# Mutating a nanobody against a Bacteroidota aldolase

The starting design was a 113-residue nanobody (VHH) directed at the bifunctional 4-hydroxy-2-oxoglutarate aldolase/2-dehydro-3-deoxy-phosphogluconate aldolase from Bacteroidota.

Target: MLQQKNMDKPNKILDLIMDQGLVPLFYHDDAELCAGITTALYDGGVRILEFTNRGASALANFKKLRQLVDTKLPGMQLGIGTIKTARDAEAFIEAGADFIVCPIVHAGIAEVALKANVLWVPGCLTATEIAQAEAAGAKLVKIFPGSLVGPSYITAVKDIFPDHNINFSLL

Starting nanobody: QVQLQESGGGLVQAGGSLRLSCAASGNTYELNMMGWYRQAPGKEREFVAAIFVIGIAVYADSVKGRFTISRDNAKNTVYLQMNSLKPEDTAVYYCASGDLEYWGQGTQVTVSS

Modelled complex:
Amino acid sequence: MLQQKNMDKPNKILDLIMDQGLVPLFYHDDAELCAGITTALYDGGVRILEFTNRGASALANFKKLRQLVDTKLPGMQLGIGTIKTARDAEAFIEAGADFIVCPIVHAGIAEVALKANVLWVPGCLTATEIAQAEAAGAKLVKIFPGSLVGPSYITAVKDIFPDHNINFSLL
Amino acid sequence: QVQLQESGGGLVQAGGSLRLSCAASGNTYELNMMGWYRQAPGKEREFVAAIFVIGIAVYADSVKGRFTISRDNAKNTVYLQMNSLKPEDTAVYYCASGDLEYWGQGTQVTVSS
């Protein structure tokens, strides 16, 4: 049981992800639509949300969502996905990202996120990539592509890593 | 990768109904949100409705109360039930993933007066 507030933030978010079971994700250029979707998700009981870095408006809209969550949606954890560079990781952490999801294992992103005490969730397929992610400090990996391998692959990779403190998600 | 295929478009009189379908295949674990957009001739593509895998739906103001989005997760299919159709609903309707990475080819809906 973790009682250390500042050191526990990534673990609290990890626990919320595992408890919720799904992390809704979306992207839109329209800031008002983003706000409406986020509010609808919150009203439906969602407390972990992944916005994505998929357009020129991503950072600006993320900042608006950050302000919405801070002022009106207590307890919502707002993360950012599709982070491929350390520079983007820094920009979104500065904008207040609660967690970062990446399609790749990237040591520069890992360093930036861990120094900022922000949960880093890299995408992995192979045992080597999973091992690299764990060595770089990941507490959770996202298995990509999930449909190619399915839930039985999760069982198999857990058997490879029986003594490790790393968690797995298809989502 | 994901493939999205729309169906159910057609010609209908004002006040009538149509049901659109969007069948998804491929890596459907990535389809945690799916939505409908529409584009009328000479206009920008606009949001219509979206639904998350957890069943939460969002609607554009112009279609609230008339359109209902639903999904069948076992079939990886999303539906748009369009009631009380107006000539202003005439457009090509596109199915899209929530992050806008995947799009269908579109299905024409024409509402005659």
């Amino acid at each position: 049981m973790l009682q250390q507030k500042n050191m526990d933030k990534p673990n609290k978010i990890l626990d919320l992800i595992m408890d919720q079971g799904l992390v809704p994700l979306f992207y839109h250029d329209d800031a008002e639509l983003c706000a409406g979707i986020t509010t609808a998700l919150y009203d439906g009981g969602v407390r972990i949300l992944e916005f994505t870095n998929r357009g020129a408006s991503a950072l600006a809209n993320f900042k608006k969502l950050r302000q919405l969550v801070d002022t009106k949606l207590p307890g919502m954890q707002l993360g950012i996905g599709t982070i491929k560079t350390a520079r983007d990781a820094e920009a979104f952490i500065e904008a207040g990202a609660d967690f970062i999801v990446c399609p790749i294992v990237h040591a520069g992103i890992a360093e930036v996120a861990l120094k900022a005490n922000v949960l880093w969730v890299p995408g992995c397929l192979t045992a080597t990539e999973i091992a690299q992610a764990e060595a770089a400090g990941a507490k959770l990996v996202k298995i990509f592509p999930g449909s190619l391998v399915g839930p039985s692959y999760i069982t198999a990779v857990k058997d490879i890593f029986p003594d490790h403190n790393i968690n797995f998600s298809l989502l | 990768q994901v493939q999205l295929q729309e169906s159910g478009g057609g010609l209908v009189q004002a006040g009538g109904s149509l049901r659109l379908s969007c069948a998804a295949s491929g890596n459907t674990y990535e389809l945690n949100m799916m939505g409908w957009y529409r584009q009328a001739p000479g206009k920008e593509r606009e949001f219509v409705a979206a639904i998350f895998v957890i069943g939460i739906a969002v609607y554009a103001d112009s279609v609230k109360g008339r359109f209902t989005i639903s999904r069948d997760n076992a079939k990886n299919t999303v539906y748009l039930q369009m009631n009380s159709l107006k000539p202003e609903d005439t457009a090509v309707y596109y199915c899209a993933s929530g992050d806008l990475e995947y799009w269908g080819q579109g299905t024409q809906v024409t509402v005659s007066s």

Numbering is sequential along each chain, rather than following an antibody scheme. All structures and binding effects here were computed, and none was measured.

The nanobody's CDR1 lay along target loops at V23–F26 and G146–S147, while CDR2 covered a hydrophobic patch formed by L22, P24 and the helix around I37 and L41. CDR3 met the target's Y27, H28 and R54, with framework contacts at H28 and L33. Each mutant was compared with the parent sequence, meaning the best design up to that point.

## 1. N32Y and F52W

The nanobody's N32 hydrogen-bonded to the target backbone at V23 and L25 and touched P24, while F52 rested against P24, I37 and L41. With both enlarged, predicted affinity fell sharply. The mutant could not be placed reliably on the target. Crowding around P24 is plausible, but neither mutation can be blamed individually.

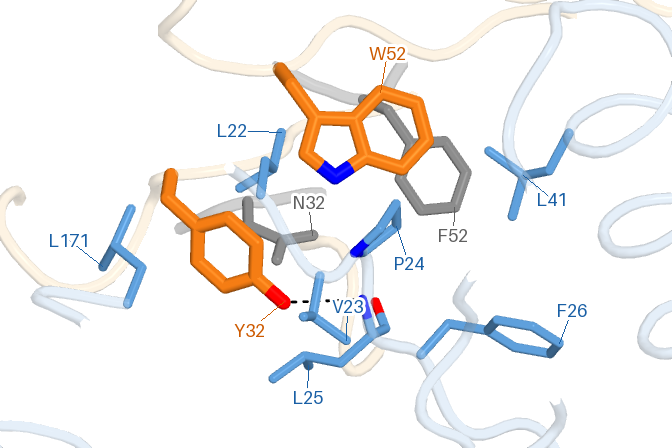
N32Y and F52W near target L22–F26 and L41, with old side chains gray, new ones orange and target residues blue. In every panel, a dashed line is a polar contact in that particular model; the text counts only contacts that most of the models share.

## 2. M33R

M33 in CDR1 lay against the target's F26 and I37. The predicted effect of arginine was strongly negative, and no dependable binding pose emerged. A charge was probably hard to accommodate among these nonpolar side chains.

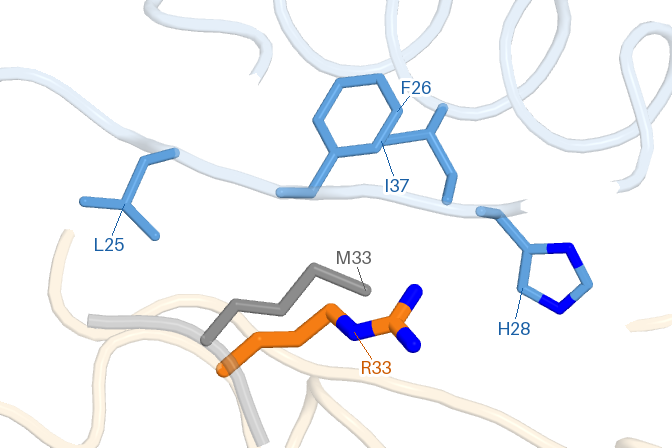
M33R with target L25, F26, H28 and I37.

## 3. N32Y and D99V

This mutant replaced N32, with its backbone hydrogen bonds, and CDR3's D99, which formed a salt bridge with target R54. Predicted affinity barely moved, so the parent stayed. Y32 reached the target's L22 and L171, hydrogen-bonding to the latter's backbone, and V99 touched F26 and R54. The nanobody's E30 picked up a salt bridge to R54, so new interactions may have offset those lost.

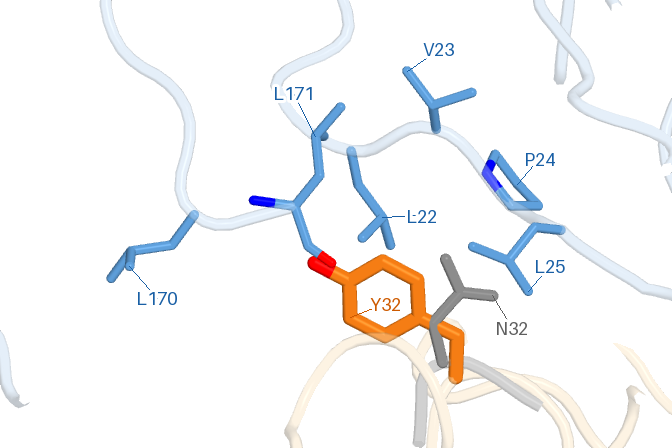
N32Y with target L22–L25, L170 and L171.

## 4. Y29F

Y29 in CDR1 sat against target G146 and S147. Removing its hydroxyl left predicted affinity essentially unchanged, and the mutation was not kept. F29 lay against G150, P151 and L170 instead, suggesting that the ring could find nonpolar surface without needing the hydroxyl.

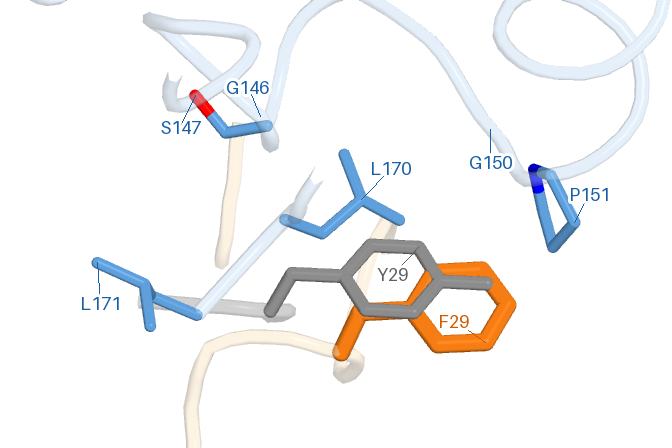
Y29F with target G146, S147, G150, P151 and L170.

## 5. V58F

V58 in CDR2 touched only I37 of the target. Phenylalanine was predicted to stabilize the complex, and this mutant became the parent. The ring spanned L33, G36, I37 and A40 along one helix face. Glycine and alanine leave a shallow surface there, which a flat ring probably covered better than a short valine.

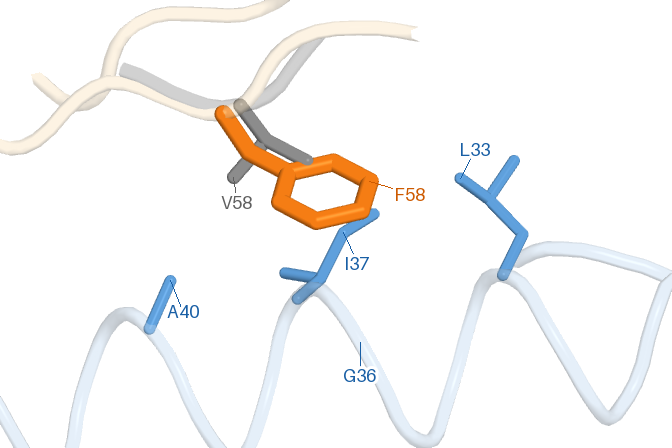
V58F with target L33, G36, I37 and A40.

## 6. F58Y

Next, a hydroxyl was added to the F58 ring lying across target L33, G36, I37 and A40. Predicted affinity rose, and Y58 was carried forward. It touched the same four residues, so the contacts did not explain the gain.

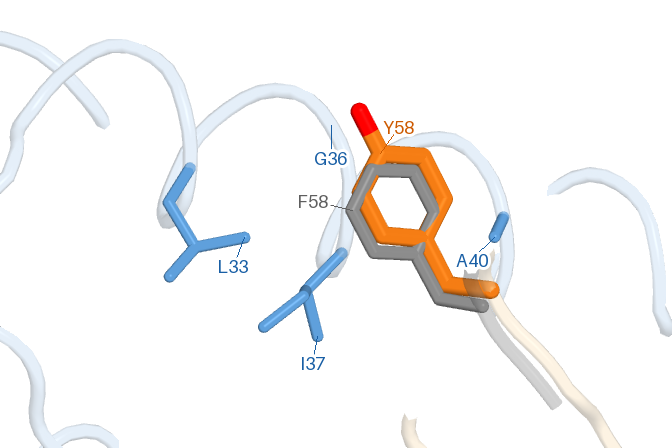
F58Y with target L33, G36, I37 and A40.

## 7. G98L and D99S

In CDR3, G98 made a backbone-to-backbone hydrogen bond with target Y27, and D99 was paired with R54. The predicted effect was positive, and both mutations entered the parent sequence.

L98 kept the backbone bond and added side-chain contact with target F26, whereas S99 only grazed its surroundings. In CDR1, N27 and E30 gained hydrogen bonds to the target backbone at L148 and G146, respectively. Covering F26 may have outweighed the lost salt bridge, though neither mutation was tested alone.

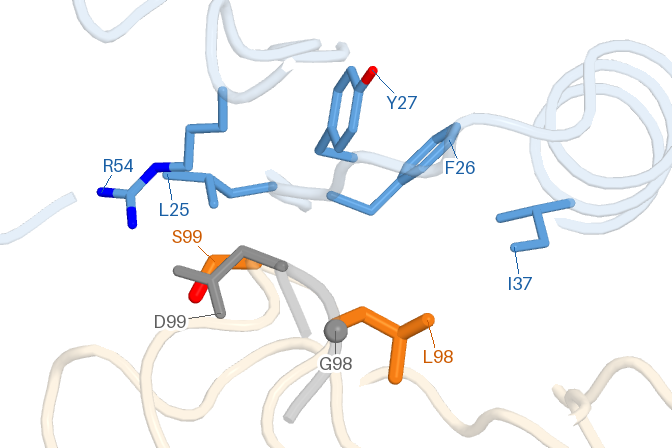
G98L and D99S with target L25, F26, Y27, I37 and R54.

## 8. Y58F

Y58, on the target's L33–A40 helix face, went back to phenylalanine in this newer parent. Predicted affinity decreased steeply, and tyrosine stayed. The ring kept its four partners, but the nanobody's N27 lost its bonds to the S147 and L148 backbone, and Y29 left G150. The hydroxyl may have influenced how the whole nanobody sat, although no direct interaction accounted for that.

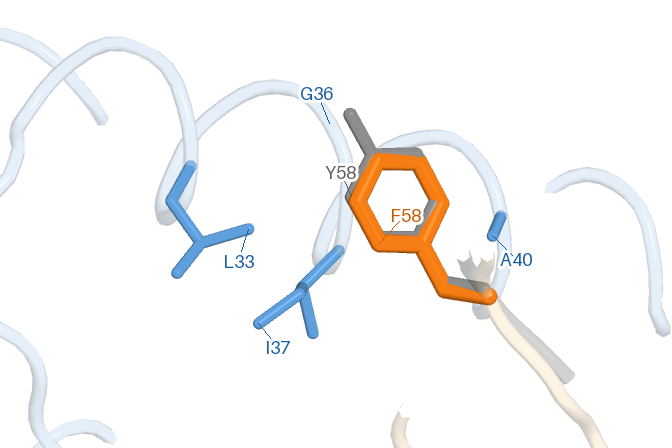
Y58F with target L33, G36, I37 and A40.

## 9. I56V

I56 in CDR2 contacted A40, L41 and G44, farther along the same target helix. Trimming it by one carbon was predicted to destabilize the complex. V56 no longer reached G44, the nanobody shifted, and N27 lost its hydrogen bonds to the target backbone. Isoleucine probably filled this spot more snugly, and it was retained.

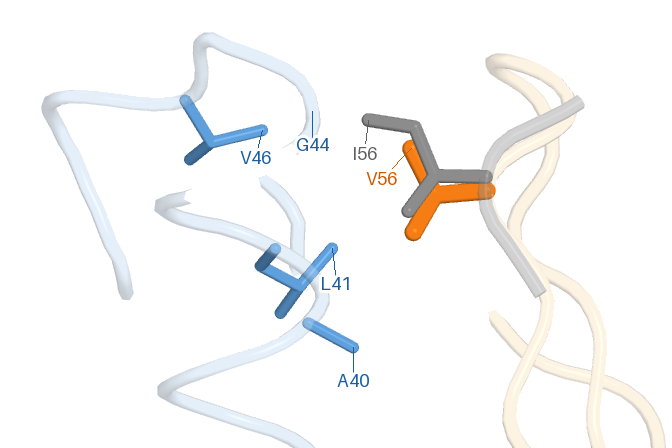
I56V with target A40, L41, G44 and V46.

## 10. N32F

The parent's N32 still hydrogen-bonded to the target backbone at V23 and L25. Phenylalanine brought a large fall in predicted affinity. F32 touched only L22, and several other CDR1 contacts disappeared. Unlike the tyrosine in mutant 3, it could offer no replacement hydrogen bond. That may explain the difference, although mutant 3 also carried D99V and had another parent.

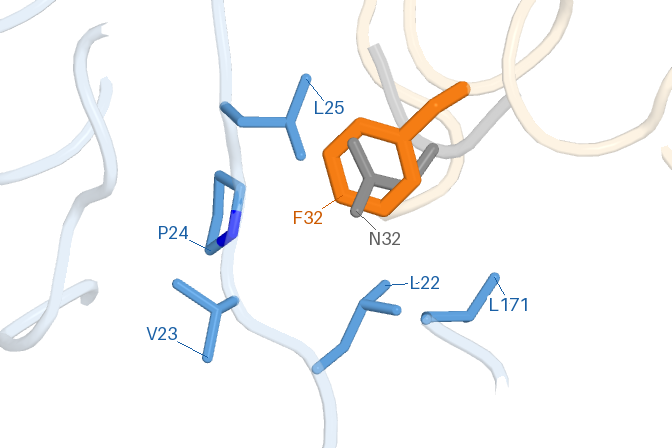
N32F with target L22–L25 and L171.

## 11. S99N

S99 only brushed the target's L25, F26, Y27 and R54. With asparagine, the predicted effect was about neutral, and serine remained. N99 made fuller contact with F26 and R54, but the CDR1 hydrogen bonds to G146 and L148 were lost, possibly cancelling any local benefit.

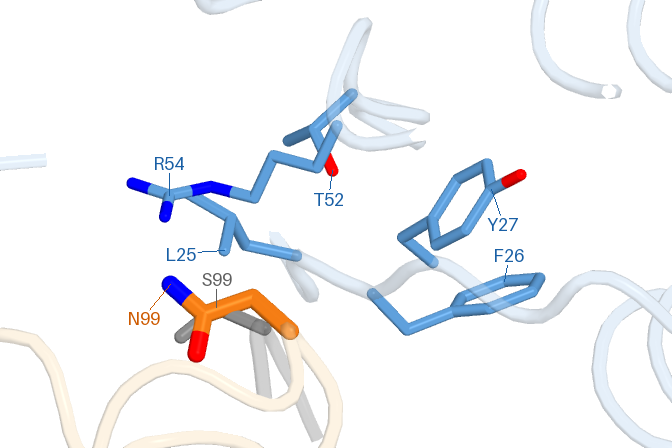
S99N with target L25, F26, Y27, T52 and R54.

## 12. L31I and Y58F

L31 in CDR1 had no persistent target contact, while Y58 covered the helix at L33, G36, I37 and A40. Together, the mutations were predicted to destabilize the complex severely. I31 also found no steady partner, F58 kept the same neighbors, and CDR1 lost contacts at G146, L148 and G150. Y58F alone had been similarly costly, so this revealed little about L31I.

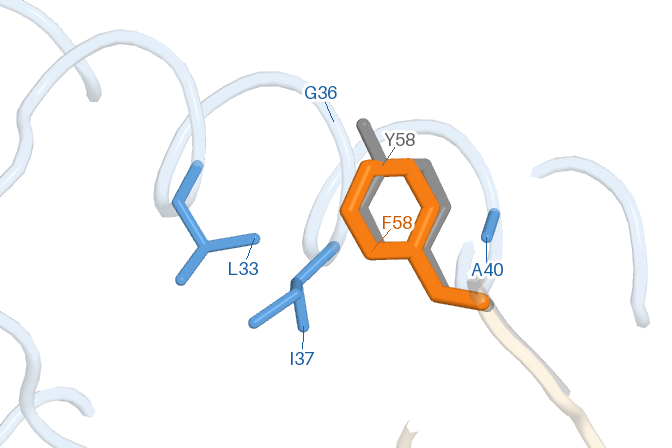
Y58F with target L33, G36, I37 and A40.

## 13. M33P

In this parent, M33 nestled against target P24, L25 and L41. Predicted affinity held roughly level with proline, which was not adopted. P33 touched F26 in a shifted pose. The nanobody's N27 left S147, while its Y37 and L98 gained interactions with target H28. Given the arginine result, nonpolar character may matter more here than length.

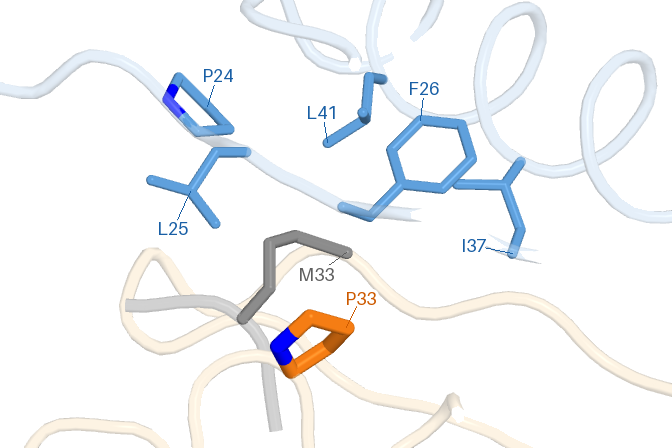
M33P with target P24, L25, F26, I37 and L41.

## 14. I56V and L100E

I56 lay against target A40, L41 and G44, and L100 in CDR3 against Y27. Predicted affinity decreased greatly. V56 kept all three partners this time, E100 traded the Y27 contact for a hydrogen bond to H28, and CDR1 again lost contacts. The drop exceeded that for I56V alone, suggesting that glutamate was a poor substitute for leucine beside the target's aromatic ring.

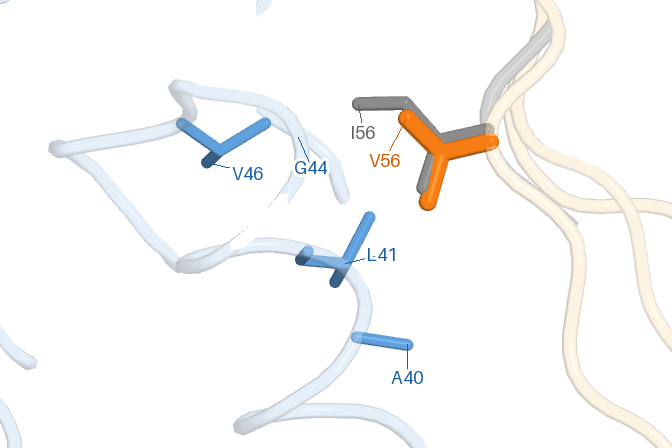
I56V with target A40, L41, G44 and V46.

## 15. F52Q

F52 sat among the target's L22, V23, P24, L41 and V46. With glutamine, predicted affinity fell. Q52 retained only L22, the nanobody moved, and N27 lost its hold on S147 and L148. A flexible polar amide was probably a poor filler for this hydrophobic pocket.

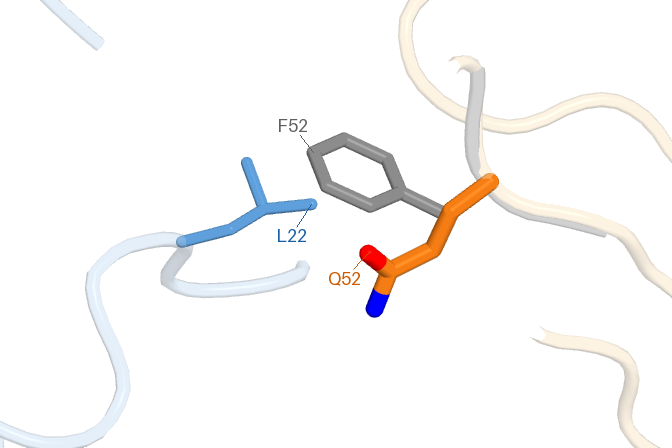
F52Q beside target L22, with the old binder overlaid on the new pose.

## The best design and what the target wants

Mutant 7 was the best overall, carrying V58Y, G98L and D99S. Its predicted affinity was far above the starting design's, and its interface was modelled with confidence.

Final nanobody: QVQLQESGGGLVQAGGSLRLSCAASGNTYELNMMGWYRQAPGKEREFVAAIFVIGIAYYADSVKGRFTISRDNAKNTVYLQMNSLKPEDTAVYYCASLSLEYWGQGTQVTVSS

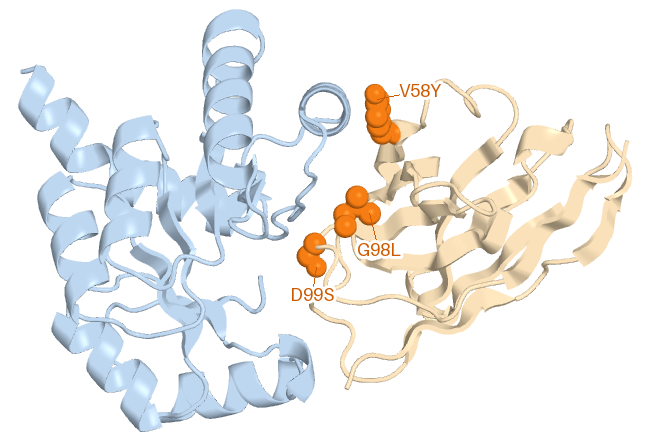
The final complex, with the target pale blue, the nanobody pale orange and side chains that differ from the start as orange spheres.

The predictions favor hydrophobic coverage by CDR2: phenylalanine at 52 in the pocket around target P24 and L41, isoleucine at 56 near G44, and tyrosine at 58 across the L33–A40 helix face. In CDR3, they favor leucine at 100 against target Y27 and the L98/S99 pair, with L98 covering F26. The salt bridge from position 99 appeared dispensable in a design where E101 still paired with target R54.

In CDR1, they favor N32 bonding to the target backbone, a nonpolar residue at 33, and N27 and E30 holding the G146–L148 loop. Either tyrosine or phenylalanine served at 29. They argue against arginine at 33, phenylalanine at 32, glutamine at 52, shortening 56, removing the hydroxyl at 58, enlarging 32 and 52 together, and probably glutamate at 100.